Q: The target is a flavin reductase family protein from Rhodococcus.

Target sequence: MAAWATGCAVITAEHAGEKVAMVCNSFNAVSLDPLLVSWCAARTSSSIEAWSEVTSWAVHILAEDQQALVEKFSRKGADKFADIDTFTGTNGAPLLDGCSVVLECDTWRRYDGGDHIILVGEVNTLTVNSRKSLVQADGQFLSR

Starting binder: GPDTEKIDLTKNSKGYLILFPTLKEVGAADAKDEKEVEKKVEEYKKEVEKKVGDKDKKIIVILLADN

A: The structures and every effect on binding described here are computed, not measured.

Q: What does L23M do in a binder loop?

A: The ranking is essentially unchanged, so leucine stays. L23 rests against the target's W4, while the more flexible methionine finds no lasting partner and the binder repositions. That contact seems dispensable.

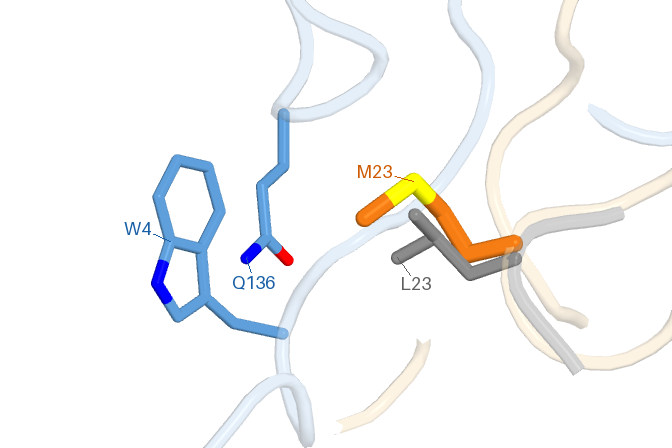
L23M near the target's W4 and Q136, with old side chains gray, new ones orange and target residues blue. These views use one predicted model apiece and draw its polar contacts as dashes; a bond that most other predictions lack is treated as absent in the text.

Q: And L9F, in the loop after the first strand?

A: The calculation has no preference, and L9 remains. Both residues touch the target's V123 and N124 and pair with N124's backbone. The larger ring also reaches the target's L35 and L126, without predicted benefit.

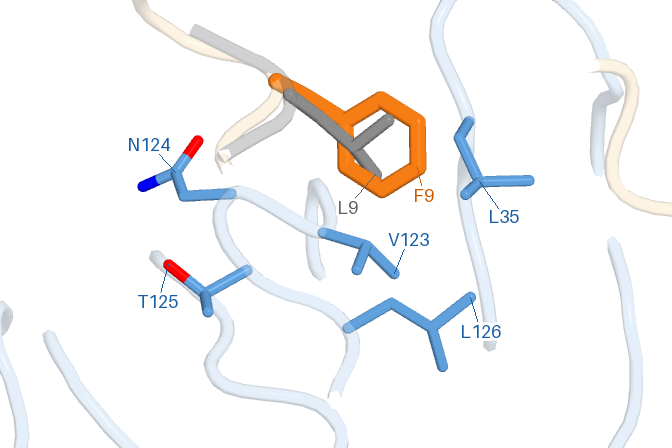
L9F with the target's L35 and V123 through L126.

Q: What about T4E, in the first strand?

A: Predicted affinity holds level, so it is not kept. Threonine's hydrogen bond to the target's N129 gives way to contact with T127 and N129, and the binder's D3 loses its hydrogen bonds to the target's S130.

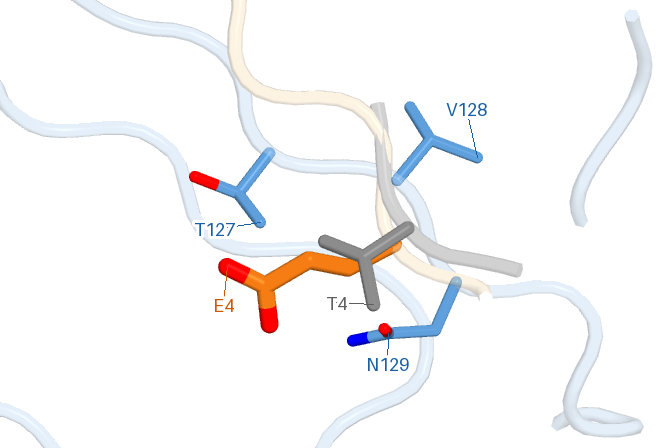
T4E beside the target's T127, V128 and N129.

Q: How does the loop edit D30Y fare?

A: It ranks about equally and is left behind. Neither aspartate nor tyrosine consistently engages the target.

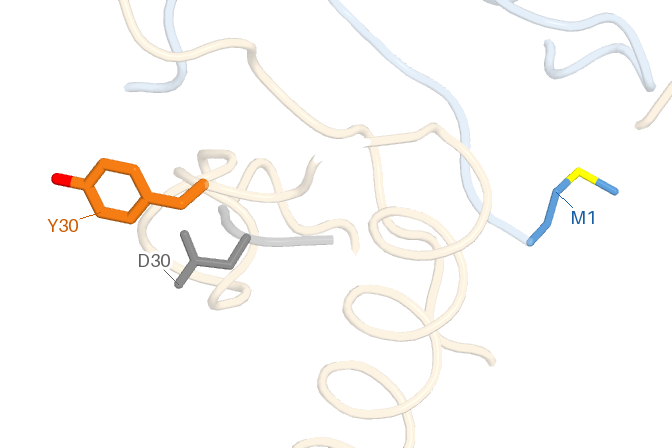
D30Y with the target's M1.

Q: What happens with E34A, in the helix?

A: The modelled interface improves, making this the best design so far. Glutamate's salt bridge with the target's K132 goes, but the binder resettles, with alanine touching the target's R144 and forming a backbone hydrogen bond with S143. The binder's K35 also reaches R144, and its K6 hydrogen-bonds to the target's T90. A small side chain probably lets the helix approach the target's tail.

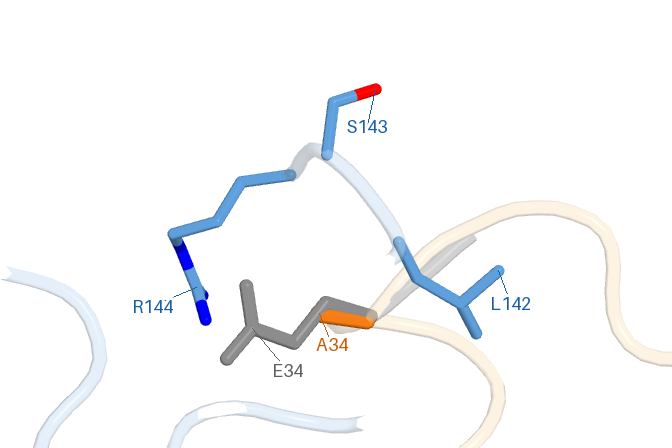
E34A near the target's L142, S143 and R144, with the old binder overlaid on the new pose.

Q: What comes of K6W+A34I+N67L, in the first strand, helix and last residue?

A: The combination is disfavored by the calculation and dropped. Tryptophan cannot replace lysine's hydrogen bond to the target's T90, and leucine loses a faint contact with N25 and S26. Isoleucine keeps the S143 bond and reaches V135 and L142, but the binder's K35 and V37 lose contacts. No single edit can be blamed.

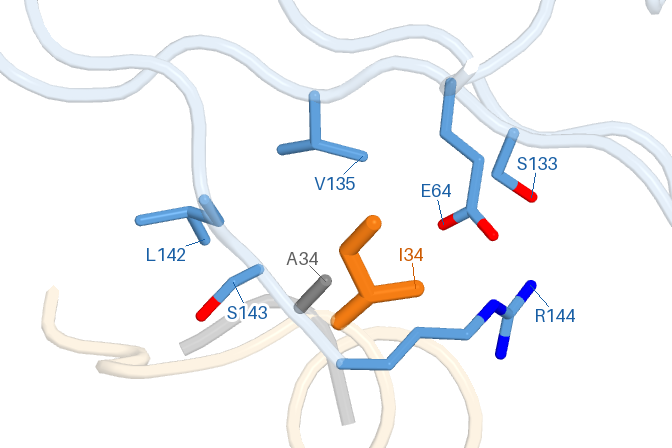
A34I among the target's E64, S133, V135 and L142 through R144.

Q: And E38D, also in the helix?

A: Predicted affinity increases, and this becomes the best design so far. Aspartate preserves the salt bridges to the target's K132 and R144, while the binder's A34 gains contact with the target's V135. The shorter acid may let the helix sit closer.

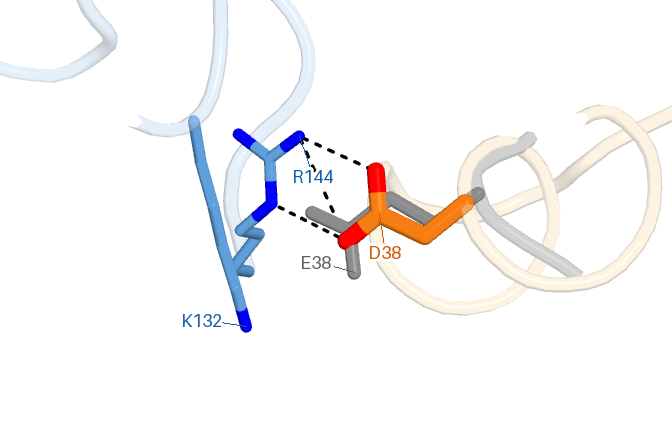
E38D with the target's K132 and R144.

Q: What does D3E do near the binder's N-terminus?

A: The predicted effect is neutral, so D3 stays. Either acid hydrogen-bonds to the target's S130 through its own backbone, which may explain why length hardly matters.

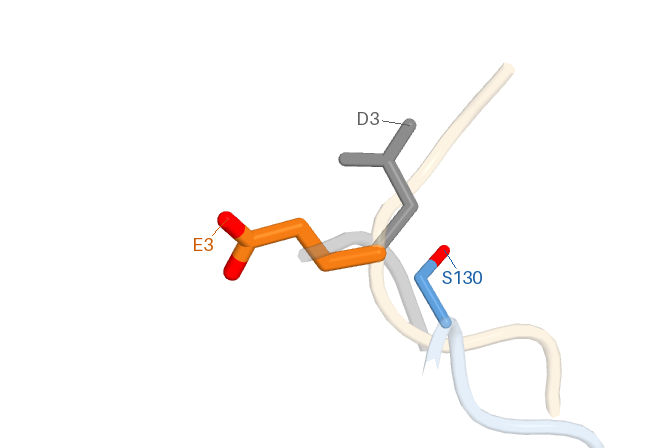
D3E beside the target's S130.

Q: How do the loop edits L9A+F20Q+K24T fare?

A: They rank far worse and are discarded. Alanine keeps leucine's partners, the target's V123 and N124, with less surface to bury. F20 lies against the target's F27, A29 and V37, whereas glutamine loses V37 and hydrogen-bonds to A29's backbone. Position 24 has no regular contact either way. Removing hydrophobic surface is a plausible cause, though no edit is isolated.

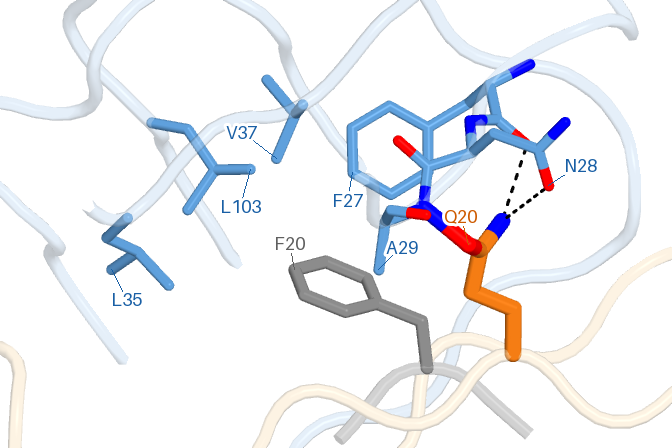
F20Q among the target's F27, N28, A29, L35, V37 and L103.

Q: What about A34E?

A: The modelled interface deteriorates sharply, so alanine stays. The binder shifts, and glutamate touches only the target's R144, giving up V135, L142 and the S143 backbone bond. A long, charged side chain seems to fit poorly against that partly hydrophobic surface.

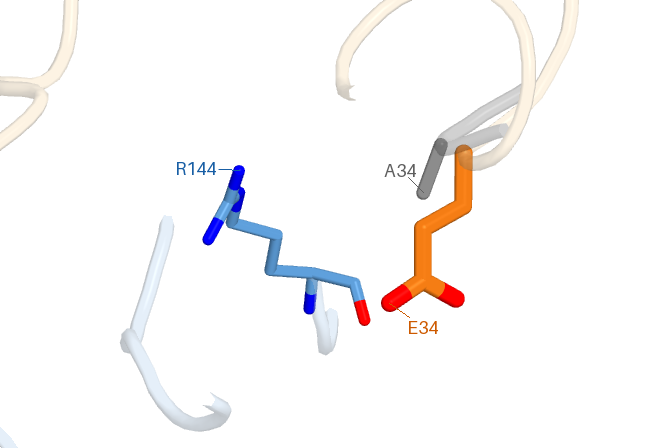
A34E with the target's R144, the old binder overlaid on the new pose.

Q: And K35Y, next along the helix?

A: It is neither favored nor disfavored, and is not adopted. Lysine lies against the target's R144, while tyrosine just grazes S143 and R144. That contact appears to contribute little.

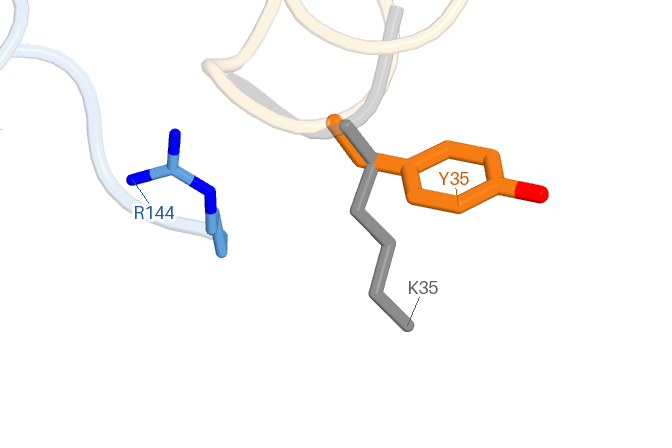
K35Y beside the target's R144.

Q: What follows from E5V+A34I+D66Y, in the first strand, helix and final loop?

A: Predicted affinity decreases, and the set is dropped. Valine preserves the backbone pairing with the target's V128, but isoleucine loses the S143 bond. Tyrosine trades a backbone bond with the target's D138 for contact with G7 and F27, including a hydrogen bond to F27's backbone. Both sets containing A34I rank worse, which suggests a cost of bulk without proving it.

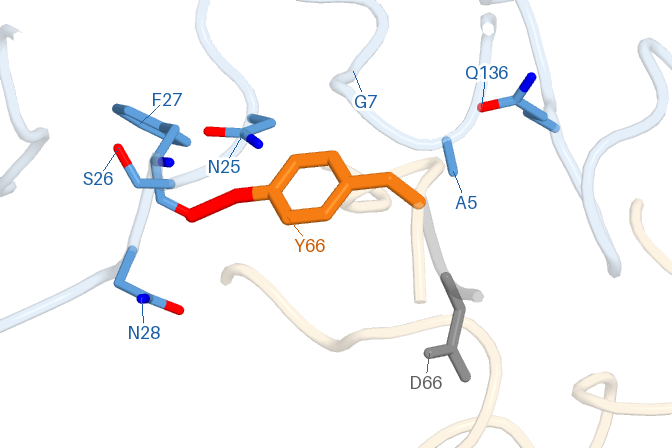
D66Y near the target's A5, G7, N25 through N28 and Q136.

Q: What does A34N do?

A: Its predicted effect is strongly negative, so A34 remains. Asparagine holds none of alanine's contacts with the target's tail, the binder moves, and its K35 leaves the target's R144. Even an uncharged polar group seems unsuitable here.

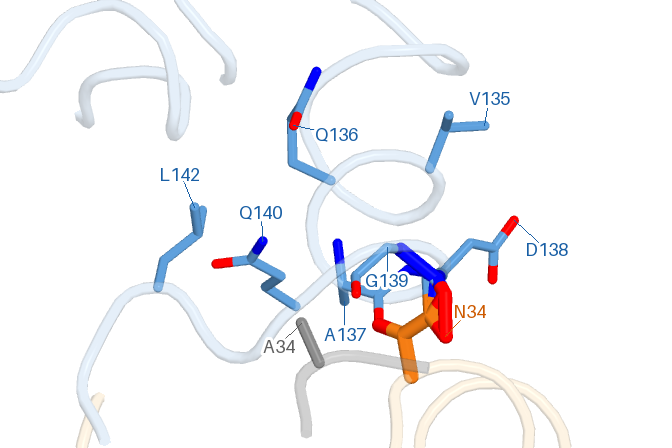
A34N with the target's V135 through Q140 and L142.

Q: And I60M, in the third strand?

A: It ranks worse, and isoleucine stays. Both touch the target's L126 and V128, so the contacts do not explain the difference. Isoleucine's branched shape may support the strand better.

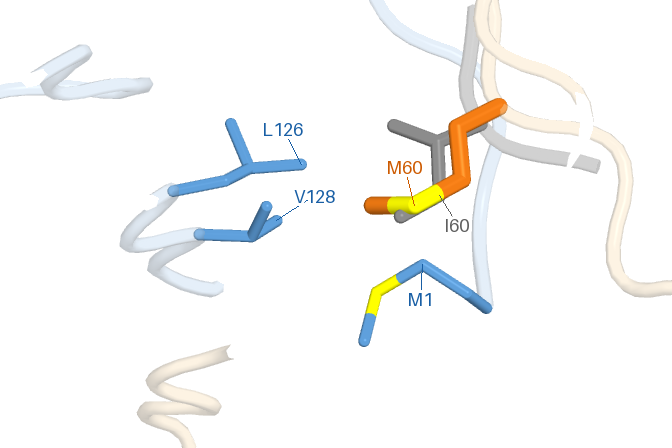
I60M with the target's M1, L126 and V128.

Q: How do the loop and helix edits P2L+A31G+A34R fare?

A: The calculation strongly disfavors them, and none is kept. Leucine gains contact with the target's N129 and R131, while glycine loses a light touch on L142. Arginine forms a salt bridge with the target's E64 and a hydrogen bond to S133's backbone, but abandons L142 and S143. This fits a preference for a small residue at 34, though the other edits may contribute.

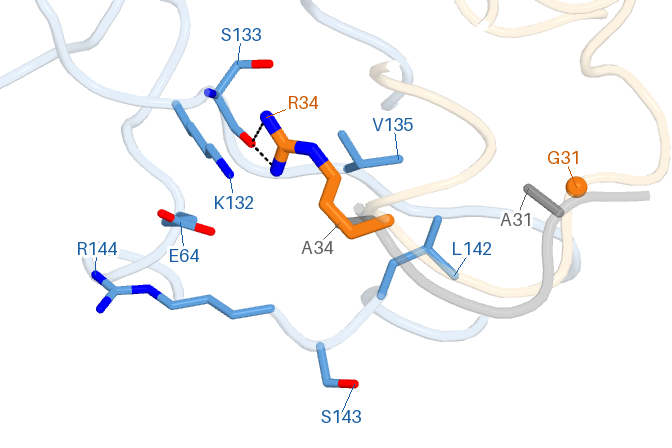
A34R+A31G among the target's E64, K132, S133, V135 and L142 through R144.

Q: What about D8A+L9I+I62M, around the first and third strands?

A: Predicted affinity decreases greatly, so the set is discarded. Positions 8 and 9 disengage, losing the backbone bond to the target's N124, and the binder's T10 lets go too. Methionine keeps the target's I61 and V101 and adds A3, F27 and L103. The lost backbone pairing may outweigh those gains, but the edits cannot be separated.

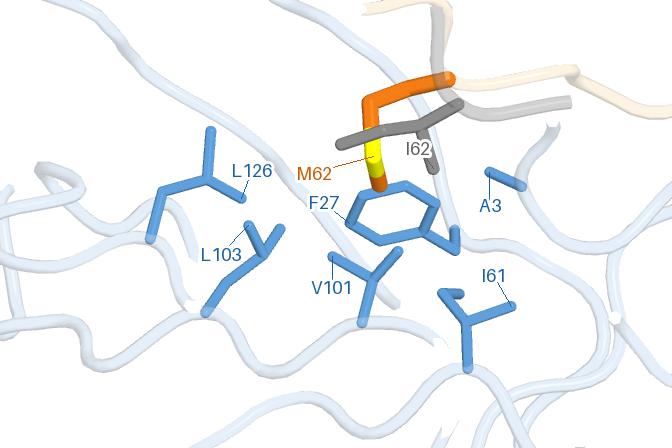
I62M among the target's A3, F27, I61, V101, L103 and L126.

Q: What happens with the loop edits F20L+L23S+D66N?

A: The modelled interface improves, and all are carried forward. Leucine keeps the target's F27 and A29 but loses V37. Serine replaces a contact with the target's A137 with a hydrogen bond to A5's backbone. Asparagine leaves D138 and hydrogen-bonds to T6, F27 and N28, while the binder's L64 gains backbone bonds to the target's T6 and G7. This polar network may explain the gain, though no edit earns sole credit.

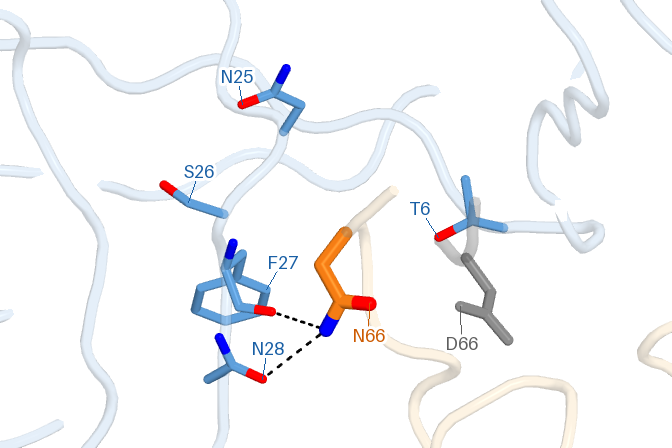
D66N near the target's T6 and N25 through N28, with the old binder overlaid on the new pose.

Q: Which design is best overall?

A: The one carrying F20L+L23S+E34A+E38D+D66N. It ranks far better than the start, and its interface is predicted with confidence.

Final binder: GPDTEKIDLTKNSKGYLILLPTSKEVGAADAKDAKEVDKKVEEYKKEVEKKVGDKDKKIIVILLANN

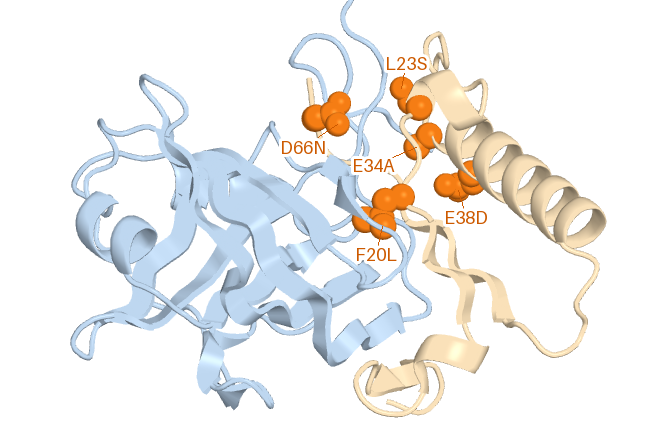
The final complex, with the target pale blue, the binder pale orange and changed side chains as orange spheres.

Q: What does this target want from a binder?

A: The predictions favor backbone pairing of binder positions 3, 5, 7 and 9 with the target's S130, V128, L126 and N124. Leucine or phenylalanine serves at 9. Hydrophobic binder residues at 18, 20, 60 and 62 cover the target's F27, A29, L35, V101, L126 and V128, with isoleucine preferred over methionine at 60.

In the helix, they favor alanine at 34, close against the target's tail, and aspartate at 38, facing K132 and R144. Serine at 23 and asparagine at 66, supported only together with F20L, hydrogen-bond to the target's A5, T6, F27 and N28.

They disfavor glutamate or asparagine at 34 and, less certainly, bulky residues there, a polar residue at 20, or losing the backbone bond at 9. Extra contacts alone do not ensure better predicted binding.